# Editing a nanobody against pullulanase

The target was pullulanase from Bacillales, possibly a single domain of it: MLTVKSYIVGQIKDPFGIISGKRYEFMVHLDIAEDDELFVDGGVSARTIVKVEDDVTSIVSYDLLGTATHQLLEFDLEEDEEAELLQFCKENLPKE

The starting nanobody, numbered sequentially like the target, was: EVQLVESGGGLVQAGGSLRLSCVASGITIKNHQMAWYRQPPGNERDWVATIFAEETFYADSVKGRFTVSRDNAKNTLYLQMNSLEPEDTATYYCWDGFNKIWGQGTLVTVSS

Structure prediction before any mutation:
């Protein structure tokens, strides 16, 4: 179960019109309990690239990062956690 | 064009205070992961403090002395530095983690 403290999102520019669909970059600051194995002093964030094409939203890629120092954390979300991240991104895409 | 411009550096006596500013242009920094780093003369760039939305984080060496904050109306990130020590001498850089952009730096010199 992922809990989100805060997030920011922006649309990735495609000035040459090469990419099909729209792509967004999310930075999602996660609320991780101290007894969770994902816990990191300085916080955990998920940088998530999302594609929207024909009303289908999918994760292109994500990285787990330390929130304070932005260092890459070398572990992955479980499949159910990744699905929760995708659902959060779907619900929070910029309007229009 | 996205740009971060630091200011407020200078020469200060040990025990003194300075407030650094980082003004963003070309973007709004509201809610962004923003950070201060510093590079002492002849050394690598070290992390100082981070703010993401309303949450703040500090390196152990500055906890209790430095405060990072953001003024959304002015699109400006601040670093309040109190009880300065000669070891705080460095060029201080602003960083936007969402856009992955650095400022040019502002020099802080703390004399004993």
């Amino acid at each position: 179960m992922l809990t989100v403290k805060s997030y920011i999102v922006g649309q990735i520019k495609d000035p040459f019109g090469i990419i099909s669909g729209k792509r967004y970059e999310f930075m999602v600051h996660l609320d991780i309990a101290e007894d969770d194995e994902l816990f990191v002093d300085g916080g955990v964030s998920a940088r998530t690239i999302v594609k929207v094409e024909d009303d289908v939203t999918s994760i292109v890629s994500y990285d787990l990062l330390g929130t304070a120092t932005h260092q890459l954390l070398e572990f992955d979300l479980e499949e159910d956690e990744e699905a929760e991240l995708l659902q959060f991104c779907k619900e929070n895409l910029p309007k229009e | 064009e996205v740009q971060l411009v630091e200011s407020g550096g200078g020469l200060v006596q040990a025990g003194g205070s300075l407030r650094l500013s980082c003004v963003a242009s070309g973007i709004t920094i509201k809610n962004h992961q923003m950070a201060w780093y510093r590079q002492p003369p002849g050394n690598e760039r070290d992390w100082v403090a981070t703010i993401f939305a309303e949450e703040t984080f500090y390196a152990d060496s500055v906890k209790g002395r430095f405060t990072v904050s953001r003024d959304n109306a002015k699109n400006t990130l601040y670093l309040q530095m109190n009880s300065l020590e000669p070891e705080d001498t460095a060029t201080y850089y602003c960083w936007d983690g969402f856009n992955k952009i650095w400022g040019q730096g502002t020099l802080v010199t703390v004399s004993s």

All structures and binding effects here are computed estimates that only experiments could confirm.

## I29→V

The binder's I29, in CDR1, had no lasting contact with the target. Shortening it to valine seemed not to matter for predicted binding, and the starting design remained the incumbent. V29 made no lasting contact either, which probably explains the indifference, although contacts shifted elsewhere, toward the target's S6 and away from its I8 and V9.

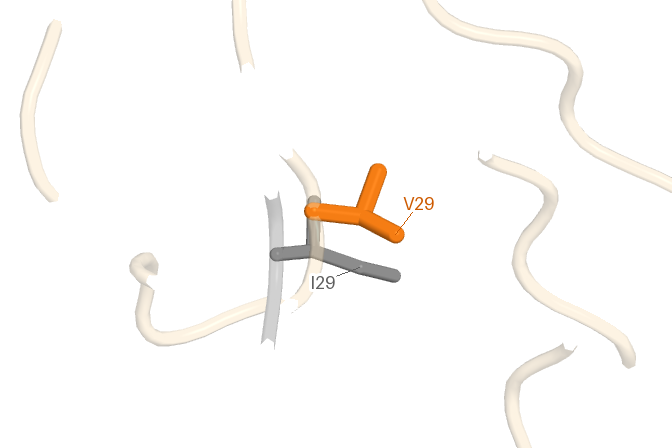
I29→V, with the old side chain gray and the new one orange; target residues, blue in these close-ups, are too distant to appear. Throughout, dashed lines are the polar contacts of just the one model drawn; only those that persist from model to model count as bonds in the text.

## F98→E

Consider F98→E, in CDR3, where the binder's ring lay against the target's I8, V9, G10, E25 and M27. Predicted affinity fell relative to the incumbent. The mutant could not be placed reliably on the target. Glutamate probably suited this largely nonpolar patch poorly, and would have brought a negative charge near the target's E25.

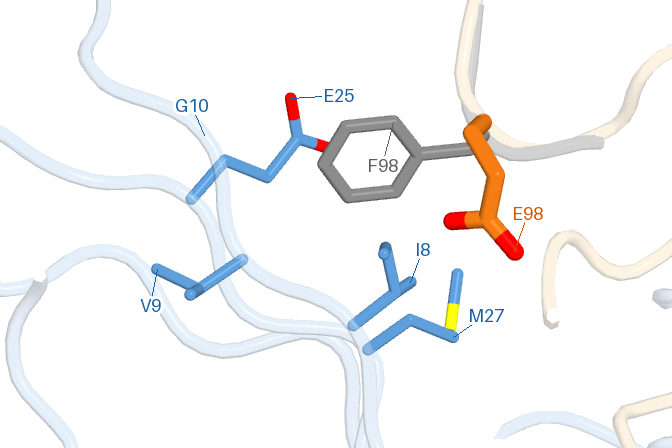
F98→E, overlaid on the earlier pose, with the target's I8, V9, G10, E25 and M27.

## F52→Y

This edit added a hydroxyl to the binder's F52, a CDR2 residue resting on the target's M27, H29 and T67. The predicted binding verdict was unfavorable. No dependable binding mode emerged, perhaps because the pocket offered the hydroxyl too little room or no hydrogen-bond partner.

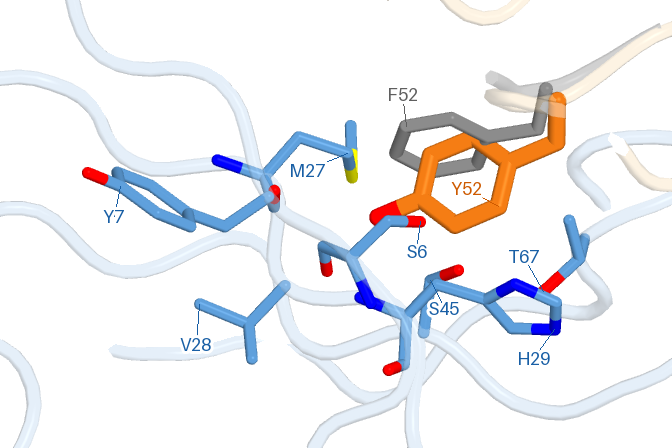
F52→Y, overlaid on the earlier pose, among target residues including M27, H29 and T67.

## F57→L

The binder's F57, also in CDR2, covered the target's G42, T67 and A68. Leucine here seemed to hurt predicted binding. The mutant's position on the target was uncertain. Glycine and alanine leave a shallow surface, which a flat ring may cover better than a smaller, branched side chain.

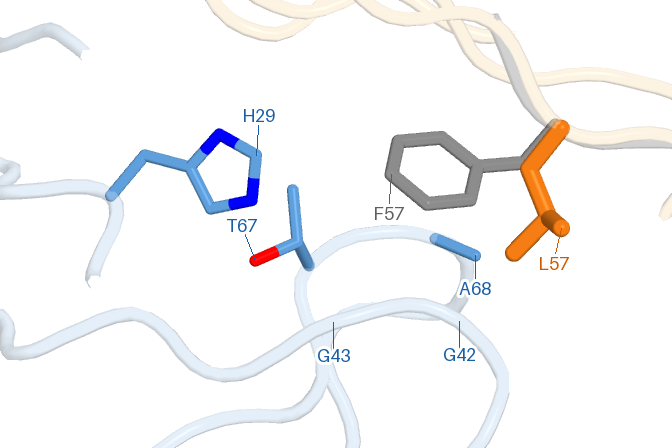
F57→L, overlaid on the earlier pose, with the target's H29, G42, G43, T67 and A68.

## T50→K + A53→S + F57→W + G97→M

In the binder's CDR2, T50 sat against the target's A68 and hydrogen-bonded to its backbone, A53 grazed the target's S6, and F57 covered the target's G42, T67 and A68. In CDR3, G97 only brushed the target's H70. With all four replaced, predicted affinity was lowered. No reliable complex was obtained. The added bulk at binder positions 50, 57 and 97 may have crowded the interface, but no single edit could be blamed.

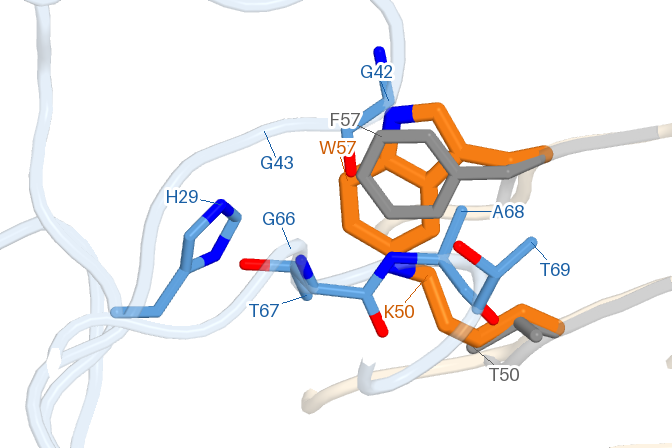
F57→W + T50→K, overlaid on the earlier pose, near target residues including G42, T67, A68 and T69.

## T50→V

Valine has nearly the shape of the binder's T50 but lacks the hydroxyl suited to its hydrogen bond with the target's A68 backbone. For this edit alone, the computed verdict was unfavorable. The mutant found no convincing placement. With size almost unchanged, the lost hydrogen bond was the likeliest cause.

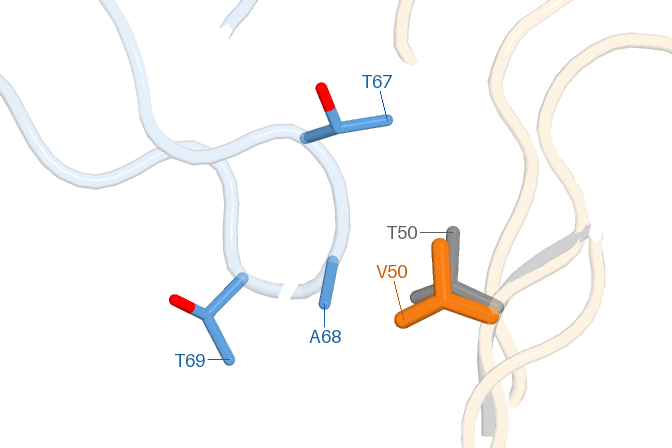
T50→V, overlaid on the earlier pose, with the target's T67, A68 and T69.

## F52→M + A53→I + E55→D + F57→Y

These edits all fell in the binder's CDR2. F52 had rested on the target's M27, H29 and T67, A53 had grazed its S6, and F57 had covered its G42, T67 and A68. The binder's E55 had formed a salt bridge with the target's K5 and a hydrogen bond with its H29.

The combination seemed to hurt predicted binding. Its binding mode was unresolved. Methionine gave up an aromatic face and aspartate shortened the reach of the charge, either of which might have mattered, but the edits could not be separated.

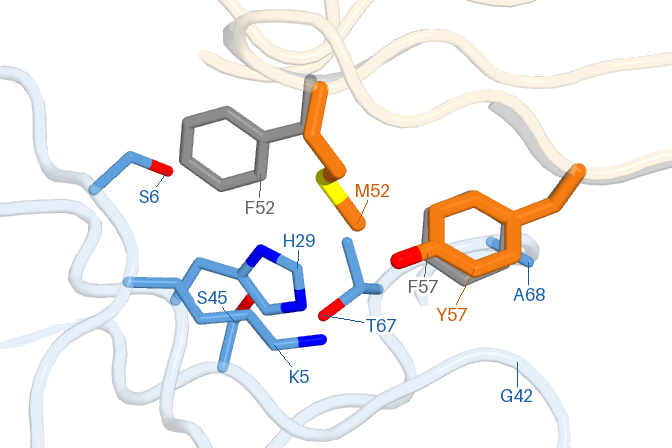
F52→M + F57→Y, overlaid on the earlier pose, near target residues including H29, G42, T67 and A68.

## K100→R

Consider the binder's K100, in CDR3, which formed a salt bridge with the target's E25 while lying near the like charge of the target's R47. Arginine raised predicted affinity, and this mutant became the incumbent.

R100 kept both the salt bridge and the positive neighbor. Its broad guanidinium group may pair better with a carboxylate, but the contacts did not establish why it helped. The shifts elsewhere, toward the target's S6 and away from its I8 and V9, had also accompanied the neutral I29→V.

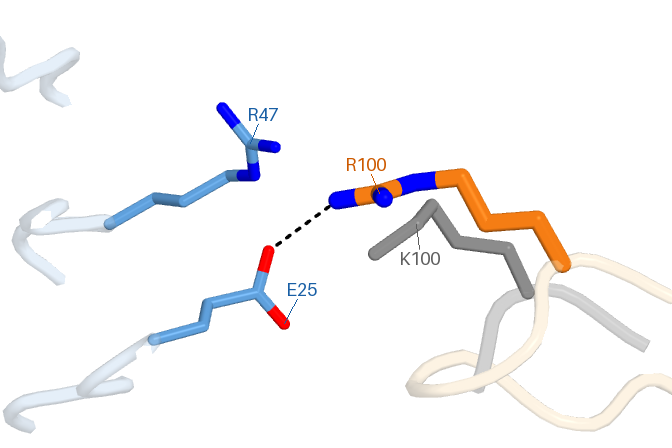
K100→R with the target's E25 and R47.

## A35→L

The binder's A35, at the end of CDR1, only just reached the target's H70. With leucine there, the predicted verdict was favorable, and the edit joined R100 in the incumbent.

L35 nestled against the target's T69, probably filling space that alanine had left empty. The binder's G97 also gained a backbone hydrogen bond to the target's H70. Meanwhile, the binder's H32 and F98 regained the target's I8, while CDR2 lost contacts with the target's S6 and I8.

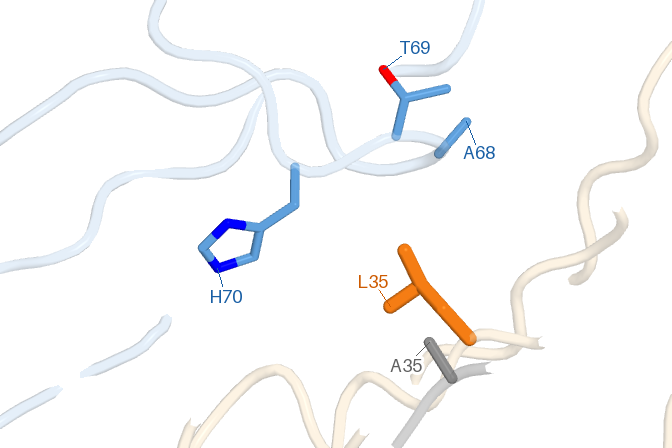
A35→L with the target's A68, T69 and H70.

## T50→F

This edit put a large ring where the binder's T50 touched and hydrogen-bonded to the target's A68. It seemed to hurt predicted binding severely. The mutant had no trustworthy placement. Like valine, phenylalanine lacks the hydroxyl, and its bulk probably added a clash.

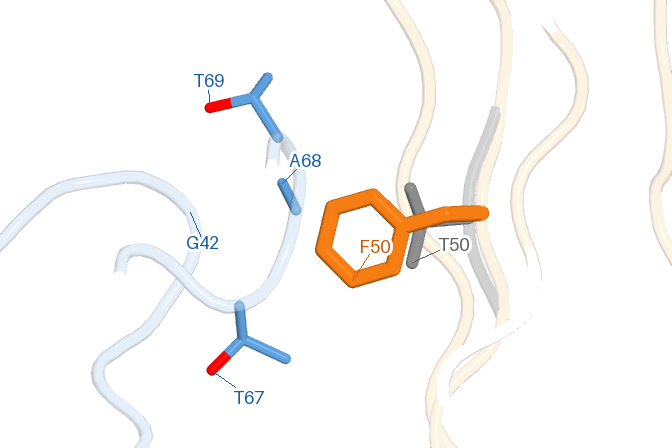
T50→F, overlaid on the earlier pose, with the target's G42, T67, A68 and T69.

## N99→D

The binder's N99, in CDR3, made no persistent target contact. Relative to the incumbent, aspartate lowered predicted affinity. D99 made no such contact either, but the neighboring F98 lost the target's I8 and V9, and the binder's H32 lost that I8 too, while CDR2 gained contacts. Similar shifts had been harmless before, so they did not explain the result. The new charge may have disturbed the loop or repelled the target's E25.

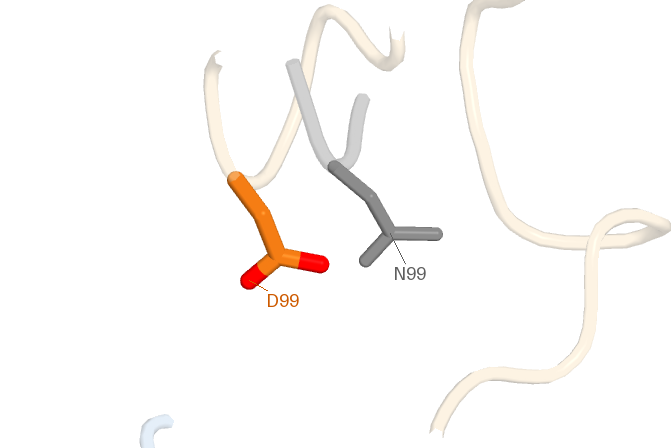
N99→D, with no target residue close enough to be drawn.

## F98→N

Here a small, neutral amide replaced the binder's F98, which spanned the target's I8, V9, G10, E25 and M27. The computed verdict was strongly unfavorable. No reliable binding mode was found. Since glutamate had also fared poorly, losing the broad nonpolar ring was a better common explanation than charge alone.

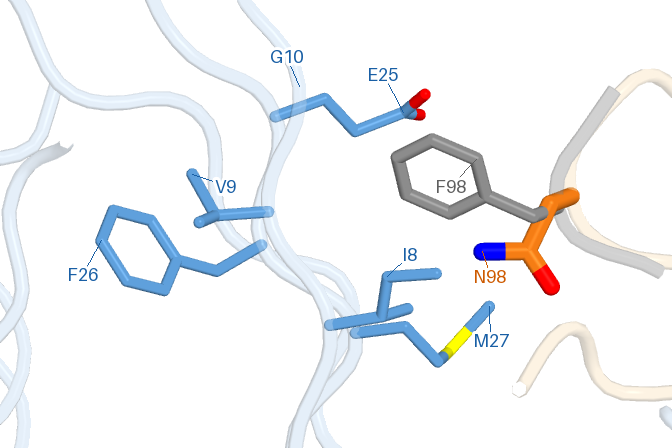
F98→N with the target's I8, V9, G10, E25, F26 and M27.

## A53→V

The binder's A53 made only glancing contact with the target's S6. Enlarging it to valine seemed not to matter for predicted binding, and the incumbent stayed. V53 settled against that serine, and the binder's F52 gained the target's I8. These small additions apparently contributed little.

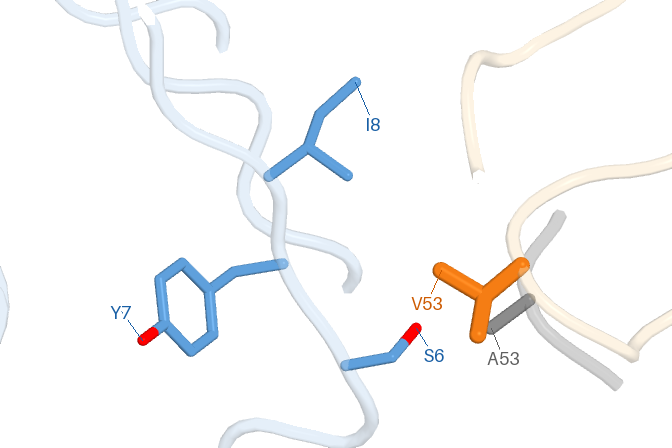
A53→V with the target's S6, Y7 and I8.

## T28→N + H32→S + Q33→Y + A53→V

Consider three CDR1 edits together with A53→V in CDR2. The binder's T28 had no lasting contact, H32 leaned on the target's I8, and A53 grazed the target's S6. The binder's Q33 touched the target's H70 and hydrogen-bonded to its T67 backbone. Predicted affinity rose greatly, and all four edits entered the incumbent.

Y33 retained the backbone hydrogen bond while lying against the target's M27, T67 and H70. N28 remained out of contact and S32 only brushed the target's I8, which V53 and F52 now both met, along with the target's S6. The binder's framework residue Y37 gained a hydrogen bond to the target's T69 backbone. Tyrosine's mix of ring and hydroxyl was a plausible contributor, but it was never introduced alone, and A53→V by itself had been neutral, so the gain belonged to the set.

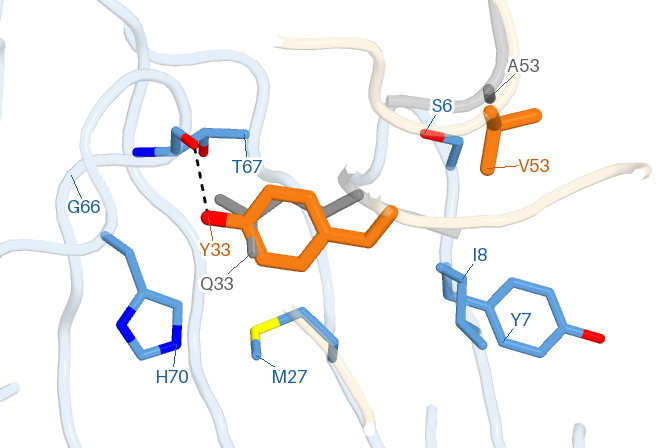
Q33→Y + A53→V among target residues including S6, I8, M27, T67 and H70.

## Y33→I

The binder's Y33 bridged the target's M27, T67 and H70 and hydrogen-bonded to the T67 backbone. For isoleucine, the predicted verdict was strongly unfavorable.

I33 touched the target's I8 and M27 but lost T67, H70 and the hydrogen bond. The binder's L35 also lost the target's T69, and its F52 lost the target's Y7. Position 33 seemed to need reach and a polar tip, which glutamine and tyrosine both offered.

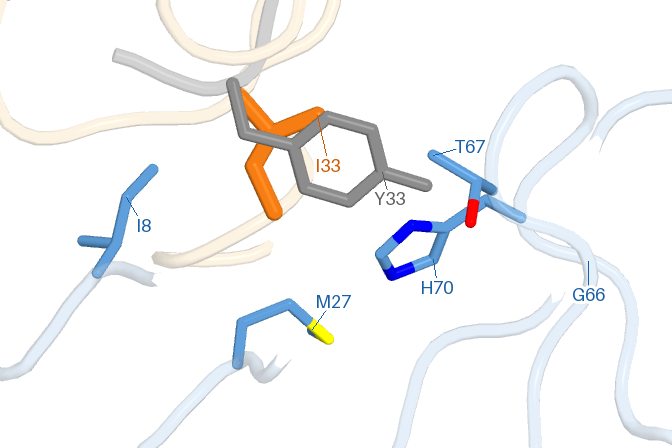
Y33→I with the target's I8, M27, G66, T67 and H70.

## Y33→V + E55→Y + F57→L + F98→Y

This mutant altered all three of the binder's CDRs. Y33 had engaged the target's M27, T67 and H70, E55 its K5 and H29, F57 its G42, T67 and A68, and F98 its I8, V9, G10, E25 and M27.

Together, the edits seemed to hurt predicted binding badly. The complex could not be modelled with confidence. F57→L had already been unfavorable alone, valine could not supply tyrosine's side-chain hydrogen bond, and E55→Y removed the charge needed for a salt bridge. Their shares, and that of F98→Y, remained unknown.

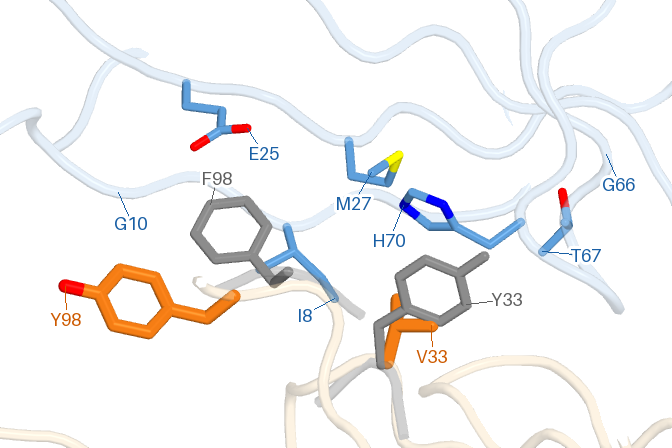
F98→Y + Y33→V, overlaid on the earlier pose, near target residues including I8, E25, M27, T67 and H70.

## What the predictions favored

The best design carried T28→N + H32→S + Q33→Y + A35→L + A53→V + K100→R. Its modelled interface was confident, and it was predicted to bind far better than the starting nanobody.

Its sequence was: EVQLVESGGGLVQAGGSLRLSCVASGINIKNSYMLWYRQPPGNERDWVATIFVEETFYADSVKGRFTVSRDNAKNTLYLQMNSLEPEDTATYYCWDGFNRIWGQGTLVTVSS

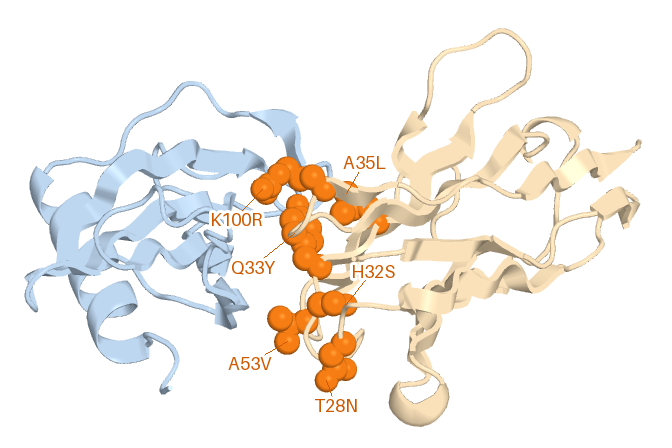
The final complex, with the target pale blue, the binder pale orange and the side chains that differ from the start as orange spheres.

The predictions favored aromatic cover for the target's strands and adjoining loops: binder F98 over target I8 to G10, E25 and M27, binder F52 over target M27, H29 and T67, and binder F57 over target G42, T67 and A68. Along the target's T67 to T69 loop, they favored backbone hydrogen bonds, supplied by the binder's Y33 and small, polar T50 and by its untested W47 and Y37. Leucine at binder position 35 added nonpolar contact with the target's T69, while the binder's W95 and G97 met the target's H70.

Among charges, the predictions preferred arginine to lysine at binder position 100, opposite the target's E25. The binder's E55 paired with the target's K5, although it was never edited alone. They disfavored small or charged polar replacements for the binder's F98, a hydroxyl on F52, leucine at 57, nonpolar residues at 50, a short branched side chain at 33 and aspartate at 99.